A binder for this DUF317 domain-containing protein faces a chemical problem: the site mixes acidic side chains and exposed backbone with greasy patches. Polar groups need partners to replace the water they lose, while nonpolar ones need a close fit. Our binder is a nanobody, with recognition loops CDR1, CDR2 and CDR3.

Target sequence: MNQCTAVALLPPPAYAVALADPGQSPEAGHVLCELGEGHAEDHAAMLWDQDGWPGSAVWVRWDAGDARLAPLPWCSVLDPRDADAACGLFAGHPAAHDWEVVDPTGAAITEELARLHPHLFR

Starting nanobody: QVQLVESGGGLVQPGGSLRLSCAASRSIISRFEVGWYRQAPGKERESVASHAPGMPPKYADSVKGRFTISRDNAKNTVYLQMNSLKPEDTAVYYCTTKKYFFPVRSWGQGTQVTVSS

A model of the two together, with the target as the first chain:
Amino acid sequence: MNQCTAVALLPPPAYAVALADPGQSPEAGHVLCELGEGHAEDHAAMLWDQDGWPGSAVWVRWDAGDARLAPLPWCSVLDPRDADAACGLFAGHPAAHDWEVVDPTGAAITEELARLHPHLFR
Amino acid sequence: QVQLVESGGGLVQPGGSLRLSCAASRSIISRFEVGWYRQAPGKERESVASHAPGMPPKYADSVKGRFTISRDNAKNTVYLQMNSLKPEDTAVYYCTTKKYFFPVRSWGQGTQVTVSS
């Protein structure tokens, strides 16, 4: 299943802004939605694992206009290729588990770079 | 919690080779920048190698040409092949994943690499 193509812009984190030299402005970053394509739910990208909270990570969630942070529990379904690993999405996520979601553009770029510049990959 | 477990360290003579492994407890490594860091006693943790999907790998100048980062998404594992090892490579090696500015997890125990005659 192809990855969703939605993108969100995130402002630079407050610590990056606080450490910037005078006259420097940290740039915004972007994230891609990590869900499988064709979902009706808000888009989602994982940002960090939450220390000290029971089994959750912080996600950015967004639709056409607004983005927000949400702590969400981890999915508990095991990867059929590796029984020691569980799905890297949130509990109750739509559709495919993350081992079934592929970014075809990123994969194609990586393969072409490895073919053209093998010394950078070996 | 995402756990990354490093293994494959050991004692090796100068000029030797080791392959480090980093197994993830979640199927996440295909989506994230992966990296190897090391910390020698009394020094700060430093980046050794990193790779973001769709980009060429990056290496610290001190290891370029000797170390190779790779990943196997089906095994949820990141590797560091270390060749031509030097005493200066002696350190505890850690793997990590990150997105944007954020490390995905806290540091684990790492794996000790010792290069000594």
């Amino acid at each position: 299943m192809n990855q969703c193509t939605a993108v969100a812009l995130l402002p630079p984190p407050a610590y990056a802004v606080a450490l910037a030299d005078p006259g420097q402005s940290p740039e915004a970053g972007h994230v891609l939605c990590e869900l499988g394509e064709g979902h009706a739910e808000d888009h989602a990208a994982m940002l960090w694992d939450q220390d000290g909270w029971p089994g959750s990570a912080v996600w950015v969630r967004w639709d056409a206009g607004d983005a927000r942070l949400a702590p969400l529990p981890w999915c508990s379904v095991l990867d059929p290729r590796d029984a020691d690993a569980a799905c890297g999405l949130f509990a109750g996520h739509p559709a495919a588990h993350d081992w079934e979601v592929v970014d075809p553009t990123g994969a194609a770029i990586t393969e072409e770079l490895a073919r053209l510049h093998p010394h950078l990959f070996r | 919690q995402v756990q990354l477990v490093e293994s494959g360290g050991g004692l090796v003579q100068p000029g030797g080779s080791l392959r480090l492994s980093c197994a993830a407890s979640r199927s996440i490594i295909s989506r994230f920048e992966v990296g190897w860091y090391r910390q020698a006693p009394g020094k700060e943790r430093e980046s050794v190698a990193s790779h973001a999907p769709g980009m060429p790998p990056k290496y610290a100048d001190s290891v370029k040409g000797r170390f190779t980062i790779s990943r196997d998404n089906a095994k949820n594992t990141v590797y560091l092949q270390m060749n031509s090892l030097k005493p200066e490579d002696t350190a505890v090696y850690y793997c990590t994943t990150k997105k944007y500015f954020f490390p995905v997890r806290s540091w684990g125990q790492g794996t000790q690499v010792t290069v000594s005659s």

Numbering runs sequentially along each chain rather than following an antibody scheme. All structures and substitution effects here are inferred by computation, not measured.

## Mutant 1

Are S to T at position 27 and R to L at 31 (CDR1), with V to A at 104 (CDR3), together affinity-enhancing, affinity-reducing or neutral?

Prediction: Strongly affinity-reducing, so the starting design stays.

The mutant cannot be placed reliably. Originally, binder S27 hydrogen-bonds to target A86 and D98, binder R31 forms salt bridges with target E34 and D98, and binder V104 rests on target M46. Leucine cannot replace that positive charge, but any of the substitutions could contribute.

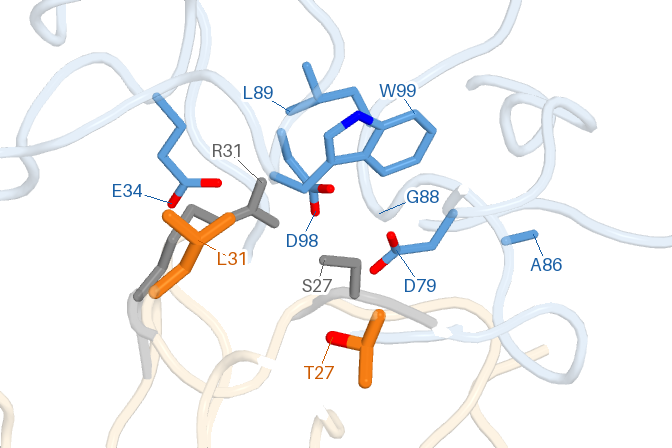
R to L at 31 and S to T at 27, overlaid on the earlier pose near target E34, A86 and D98, with old side chains gray, new ones orange and target residues blue. Here and below, any dashes link polar atoms that lie close in one sampled model; the description keeps to bonds found in a majority of the models.

## Mutant 2

Do P to I at position 53 (CDR2) and F to W at 101 (CDR3) make the binder stickier?

Prediction: Yes, stickier. This becomes the best design so far.

Binder I53 reaches target G106, whereas proline had no steady partner. Binder F101 touched target P13 and hydrogen-bonded through its backbone to Y15; tryptophan instead spreads across target P12, P13, E27 and A28. Broader packing may explain the gain, though neither substitution is tested alone.

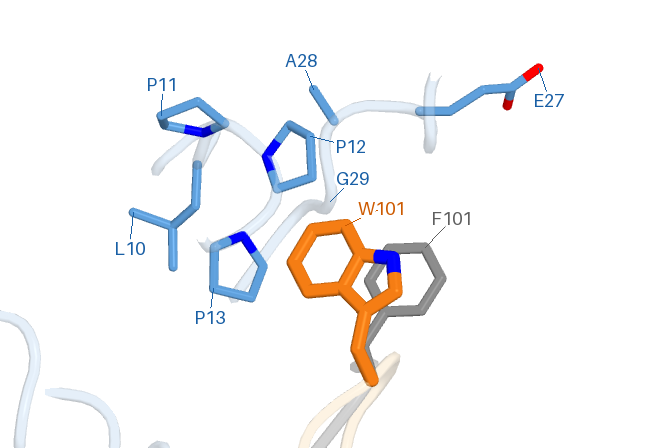
F to W at 101, beside target P12, P13, E27 and A28.

## Mutant 3

How does F to L at position 32 (CDR1), with G to F at 54 (CDR2), rank against the best design so far?

Prediction: Below it, so neither is kept.

Binder F32 lies against target M46, which the smaller leucine only grazes. Binder G54 skims the target helix bearing I109, T110 and L113. Phenylalanine there reaches target G106, but binder P57 and Y59 lose contacts with target L120, so the added bulk may displace CDR2.

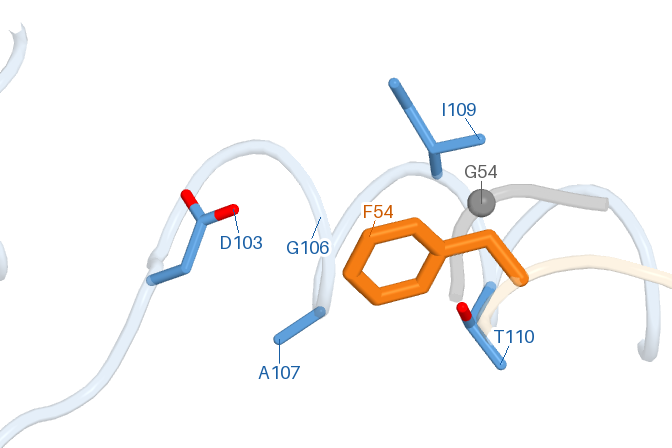
G to F at 54, beside target G106, I109 and T110.

## Mutant 4

Would M to Y at position 55 (CDR2) outcompete the best design so far?

Prediction: Plausibly not; they look evenly matched, and methionine stays.

Either side chain merely brushes target L113 and F121, so the ring seems to add little here.

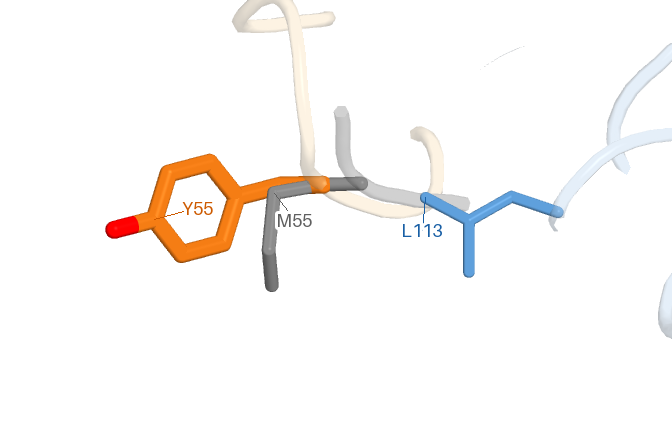
M to Y at 55, beside target L113.

## Mutant 5

What is the binding outcome of R to H at position 31 (CDR1)?

Prediction: Impaired binding, so arginine stays.

Histidine still touches target E34 and hydrogen-bonds to target D98, but the salt bridges disappear. Shorter and mostly uncharged, it is probably a poorer partner for these acids. Binder framework contacts with target R81 and D82 also go.

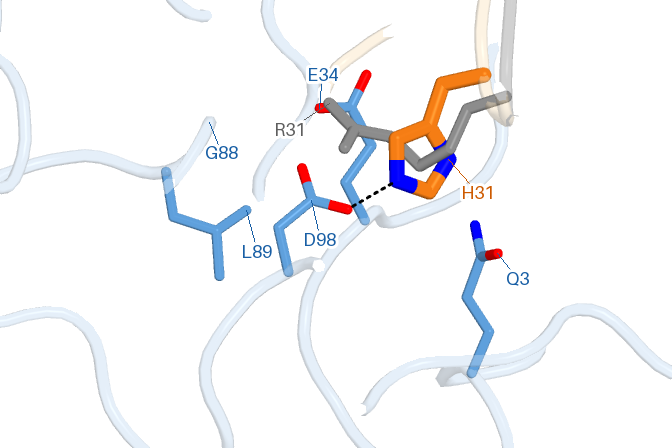
R to H at 31, beside target E34 and D98.

## Mutant 6

What effect do R to N at position 31 (CDR1), P to I at 57 (CDR2) and W to V at 101 (CDR3) have?

Prediction: Very unfavourable: binding suffers greatly, and none is kept.

No dependable pose emerges. The mutant removes the charge facing target E34 and D98, the proline against target L120 and F121, and the broad ring over target P12 and P13. Their separate costs are unknown.

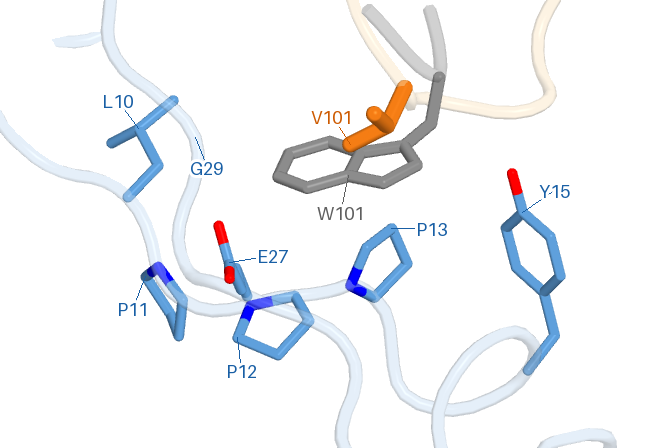
W to V at 101, near target P12, P13 and E27.

## Mutant 7

How should we classify G to F at position 54 with M to Y at 55, both in CDR2?

Prediction: Affinity-reducing, so the pair is dropped.

Binder F54 meets target G106 and I109, and binder Y55 only skims target L113, while binder R26 loses target G88. Since Y55 alone was neutral on this background, suspicion falls on replacing glycine, whose smallness and flexibility may suit the nearby helix.

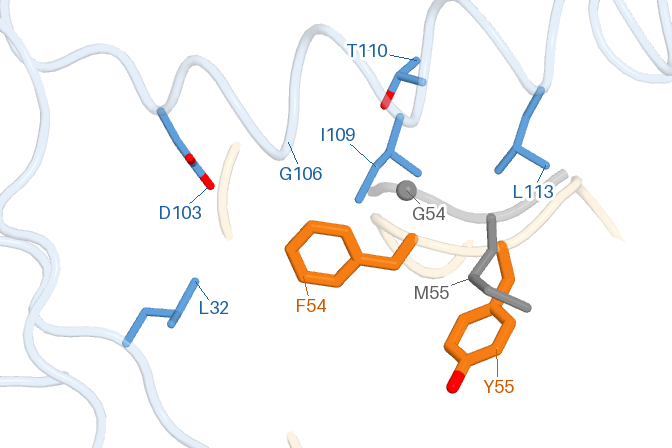
G to F at 54 and M to Y at 55, beside target G106, I109 and L113.

## Mutant 8

Do R to Q at position 26 and F to N at 32 (CDR1), with G to F at 54 (CDR2), make the binder stickier?

Prediction: No, less sticky. None carries forward.

Binder R26 lies along target W74, A86 and G88 and hydrogen-bonds to the backbone of target C75 and C87. Glutamine keeps only W74. Binder N32 scarcely reaches target M46, F54 again meets target G106, and binder R31 loses its salt bridge to target E34. The blame may be shared.

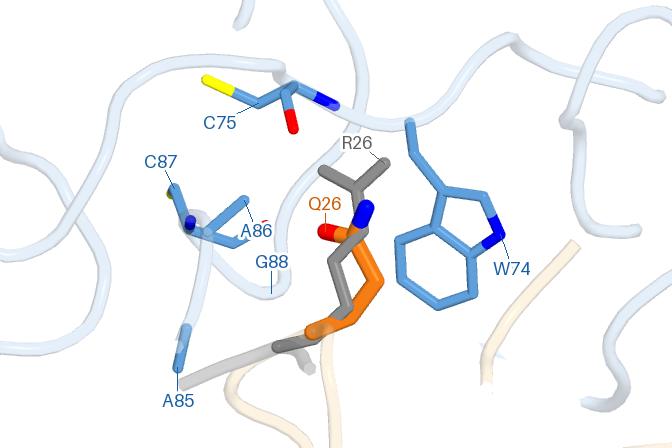
R to Q at 26, beside target W74, C75 and C87.

## Mutant 9

Where does S to I at position 27 (CDR1), with Y to E at 100 and F to H at 102 (CDR3), rank?

Prediction: Far below the best design so far, which stays.

The mutant's placement is uncertain. It gives up the serine hydroxyl facing target D98, the tyrosine against target G29 and V31, and the phenylalanine among target P13, Y15, L47 and W48. This comparison cannot separate those losses.

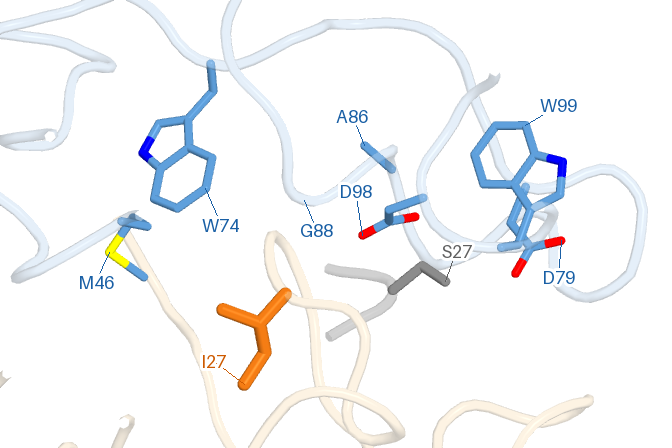
S to I at 27, overlaid on the earlier pose near target A86 and D98.

## Mutant 10

Would F to L at position 102 (CDR3) outcompete the best design so far?

Prediction: Plausibly not; they look about even, and the substitution is set aside.

Leucine loses target Y15 but keeps P13, L47 and W48, while neighbouring binder residues gain contacts. This patch apparently accepts a greasy side chain without needing a ring.

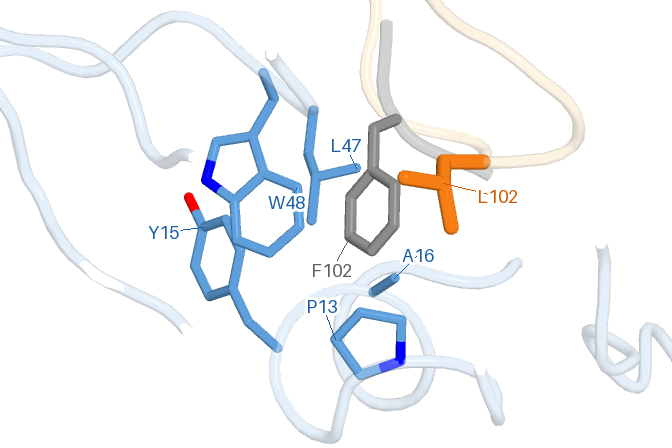
F to L at 102, beside target P13, Y15, L47 and W48.

## Mutant 11

What is the binding outcome of Y to E at position 100, F to L at 102 and V to P at 104, all in CDR3?

Prediction: Improved binding. This becomes the best design so far.

Binder E100 has no steady partner, giving up tyrosine's contacts with target G29, H30 and V31. Binder L102 keeps target P13 and W48, and binder P104 leaves target M46 to graze Y15 and L19. Meanwhile binder P103 gains packing and a backbone hydrogen bond with target Y15. The new proline may favour this loop shape, but the credit belongs to the combination.

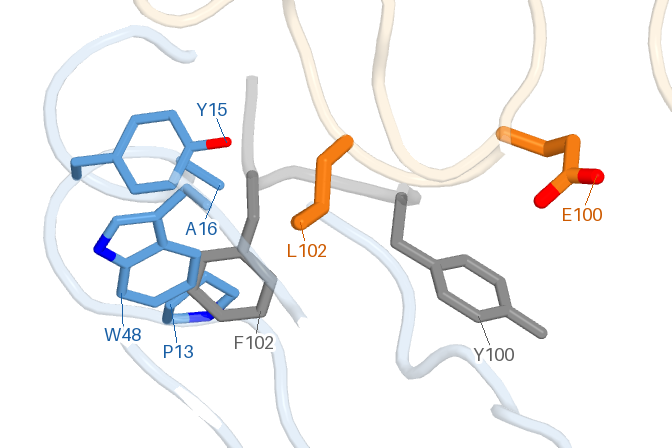
F to L at 102 and Y to E at 100, with the old binder overlaid on the new pose near target P13, Y15 and W48.

## Mutant 12

What effect does S to I at position 27 (CDR1) have alone?

Prediction: Very unfavourable: binding suffers greatly, so serine stays.

No trustworthy pose remains. Serine hydrogen-bonds to target D98 and pairs its backbone with that of target A86. Isoleucine lacks the hydroxyl and is branched. Threonine, also branched, appeared in mutant 1, so crowding may matter as well as polarity.

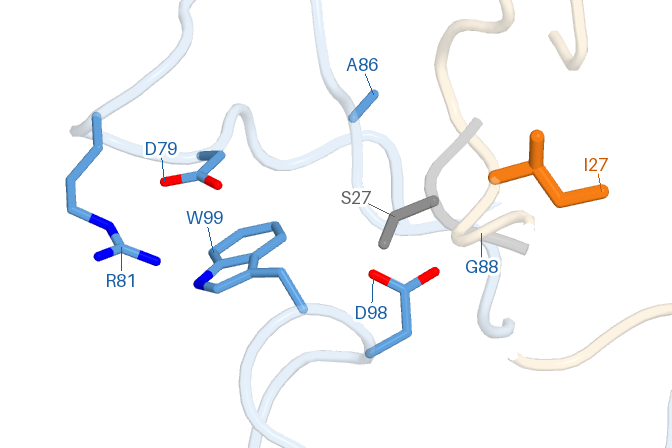
S to I at 27, near target A86 and D98.

## Mutant 13

How should we classify R to Y at position 31 (CDR1)?

Prediction: Strongly affinity-reducing, so arginine stays.

This mutant also lacks a reliable placement. Arginine bridges target E34 and D98 and hydrogen-bonds to the backbone of target G88. Tyrosine is large but neutral. As with leucine, histidine and asparagine, missing positive charge is a likely cause.

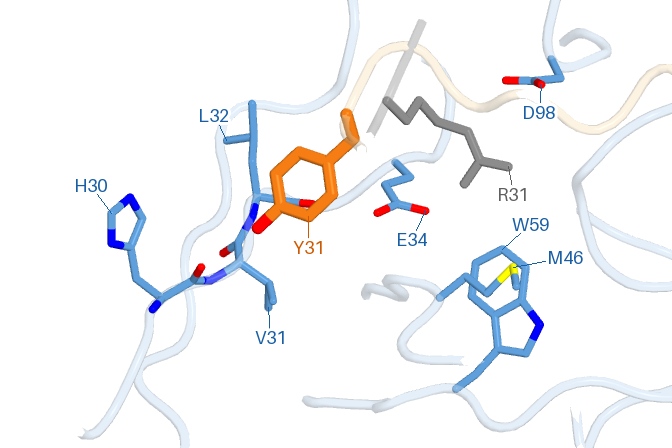
R to Y at 31, overlaid on the earlier pose near target E34 and D98.

## Mutant 14

Do W to H at position 101 and R to Y at 105, both in CDR3, make the binder stickier?

Prediction: No, less sticky. Neither is kept.

Binder W101 now covers target L10, P13 and G29 and hydrogen-bonds to the backbone of target H30; histidine retains only G29. Binder Y105 keeps target W48 and trades Y15 for M46, but loses arginine's salt bridge with target D51. Less surface, less charge or both could be responsible.

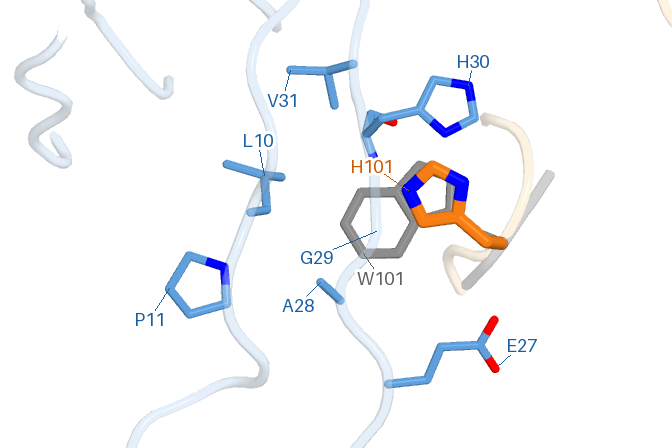
W to H at 101, beside target L10, G29 and H30.

## Mutant 15

How does P to D at position 104 (CDR3) rank against the best design so far?

Prediction: Far below it, so proline stays.

Proline hardly touches target Y15, whereas aspartate packs against it and forms a hydrogen bond, so the local contacts do not explain the drop. A looser loop or a poorly placed negative charge might. Farther away, binder S27, I28 and N76 lose contacts.

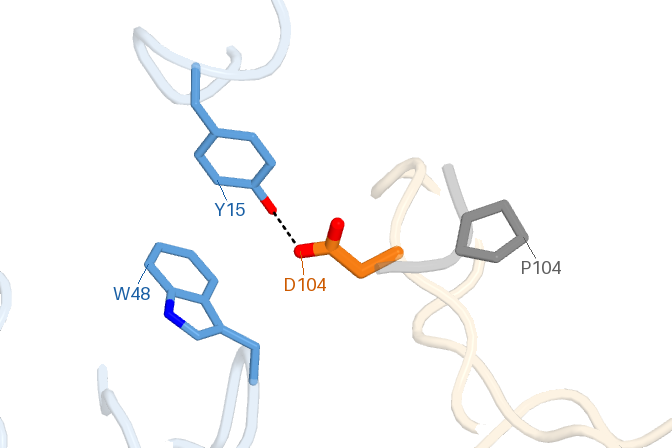
P to D at 104, beside target Y15 and W48.

## Mutant 16

Would M to Y at position 55 (CDR2) outcompete the best design so far, now that CDR3 has changed?

Prediction: Yes, plausibly it would, and it becomes the best design so far.

Tyrosine still only brushes target L113, so its own contacts offer no explanation. Elsewhere, binder I53 meets target G106 and binder T68 meets target F121. Given its earlier neutrality, the benefit may be indirect and depend on the surrounding sequence.

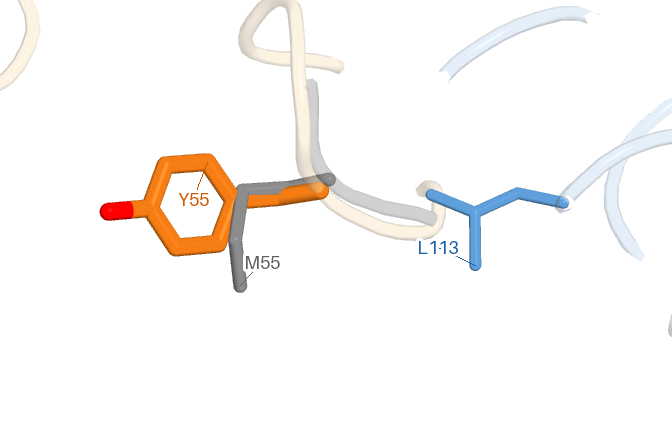
M to Y at 55, beside target L113.

## Mutant 17

What is the binding outcome of R to S at position 26 (CDR1)?

Prediction: Severely impaired binding, so arginine stays.

The mutant has no convincing pose. Serine is probably too short to lie along target W74 and reach the backbone of target C75 and C87, bonds that glutamine also lost.

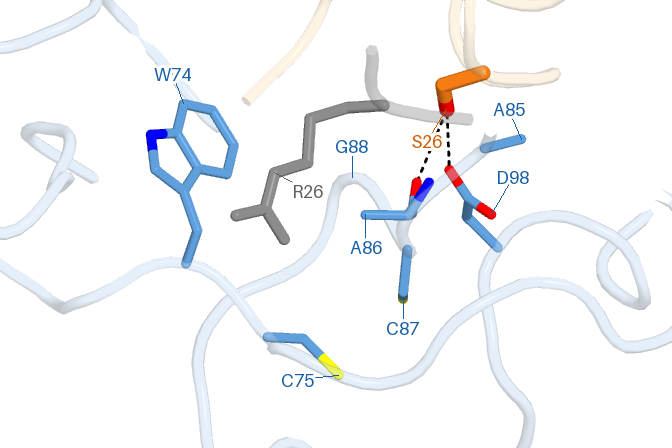
R to S at 26, near target W74, C75 and C87.

## What this target wants

The best design overall is mutant 16, predicted to bind far better than the start, with a confidently modelled interface. It carries P to I at position 53, M to Y at 55, Y to E at 100, F to W at 101, F to L at 102 and V to P at 104.

Final nanobody: QVQLVESGGGLVQPGGSLRLSCAASRSIISRFEVGWYRQAPGKERESVASHAIGYPPKYADSVKGRFTISRDNAKNTVYLQMNSLKPEDTAVYYCTTKKEWLPPRSWGQGTQVTVSS

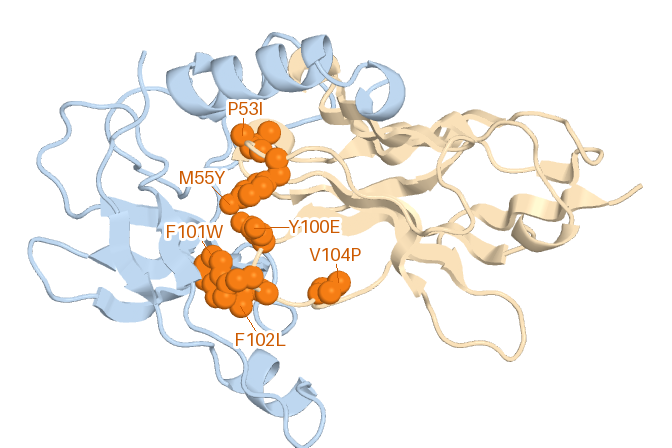
The final complex, with the target pale blue, the binder pale orange and side chains that differ from the start as orange spheres.

The predictions favour a polar anchor in the binder's CDR1: long R26 reaching the target backbone beside W74, small S27 near target A86 and D98, and positive R31 between target E34 and D98. Single substitutions at each are costly.

In CDR3 they favour nonpolar packing: a broad ring at binder position 101 over target L10, G29 and V31, leucine or phenylalanine at 102 against target P13 and W48, and P103 against target Y15, with proline beside it at 104. Support for binder F32, I53, G54, P57 and R105 comes only from combined substitutions, and Y55 helps in just one background.

The predictions argue against shortening binder R26, branching at 27, removing the charge at 31, placing aspartate at 104 and, less certainly, adding bulk at 54.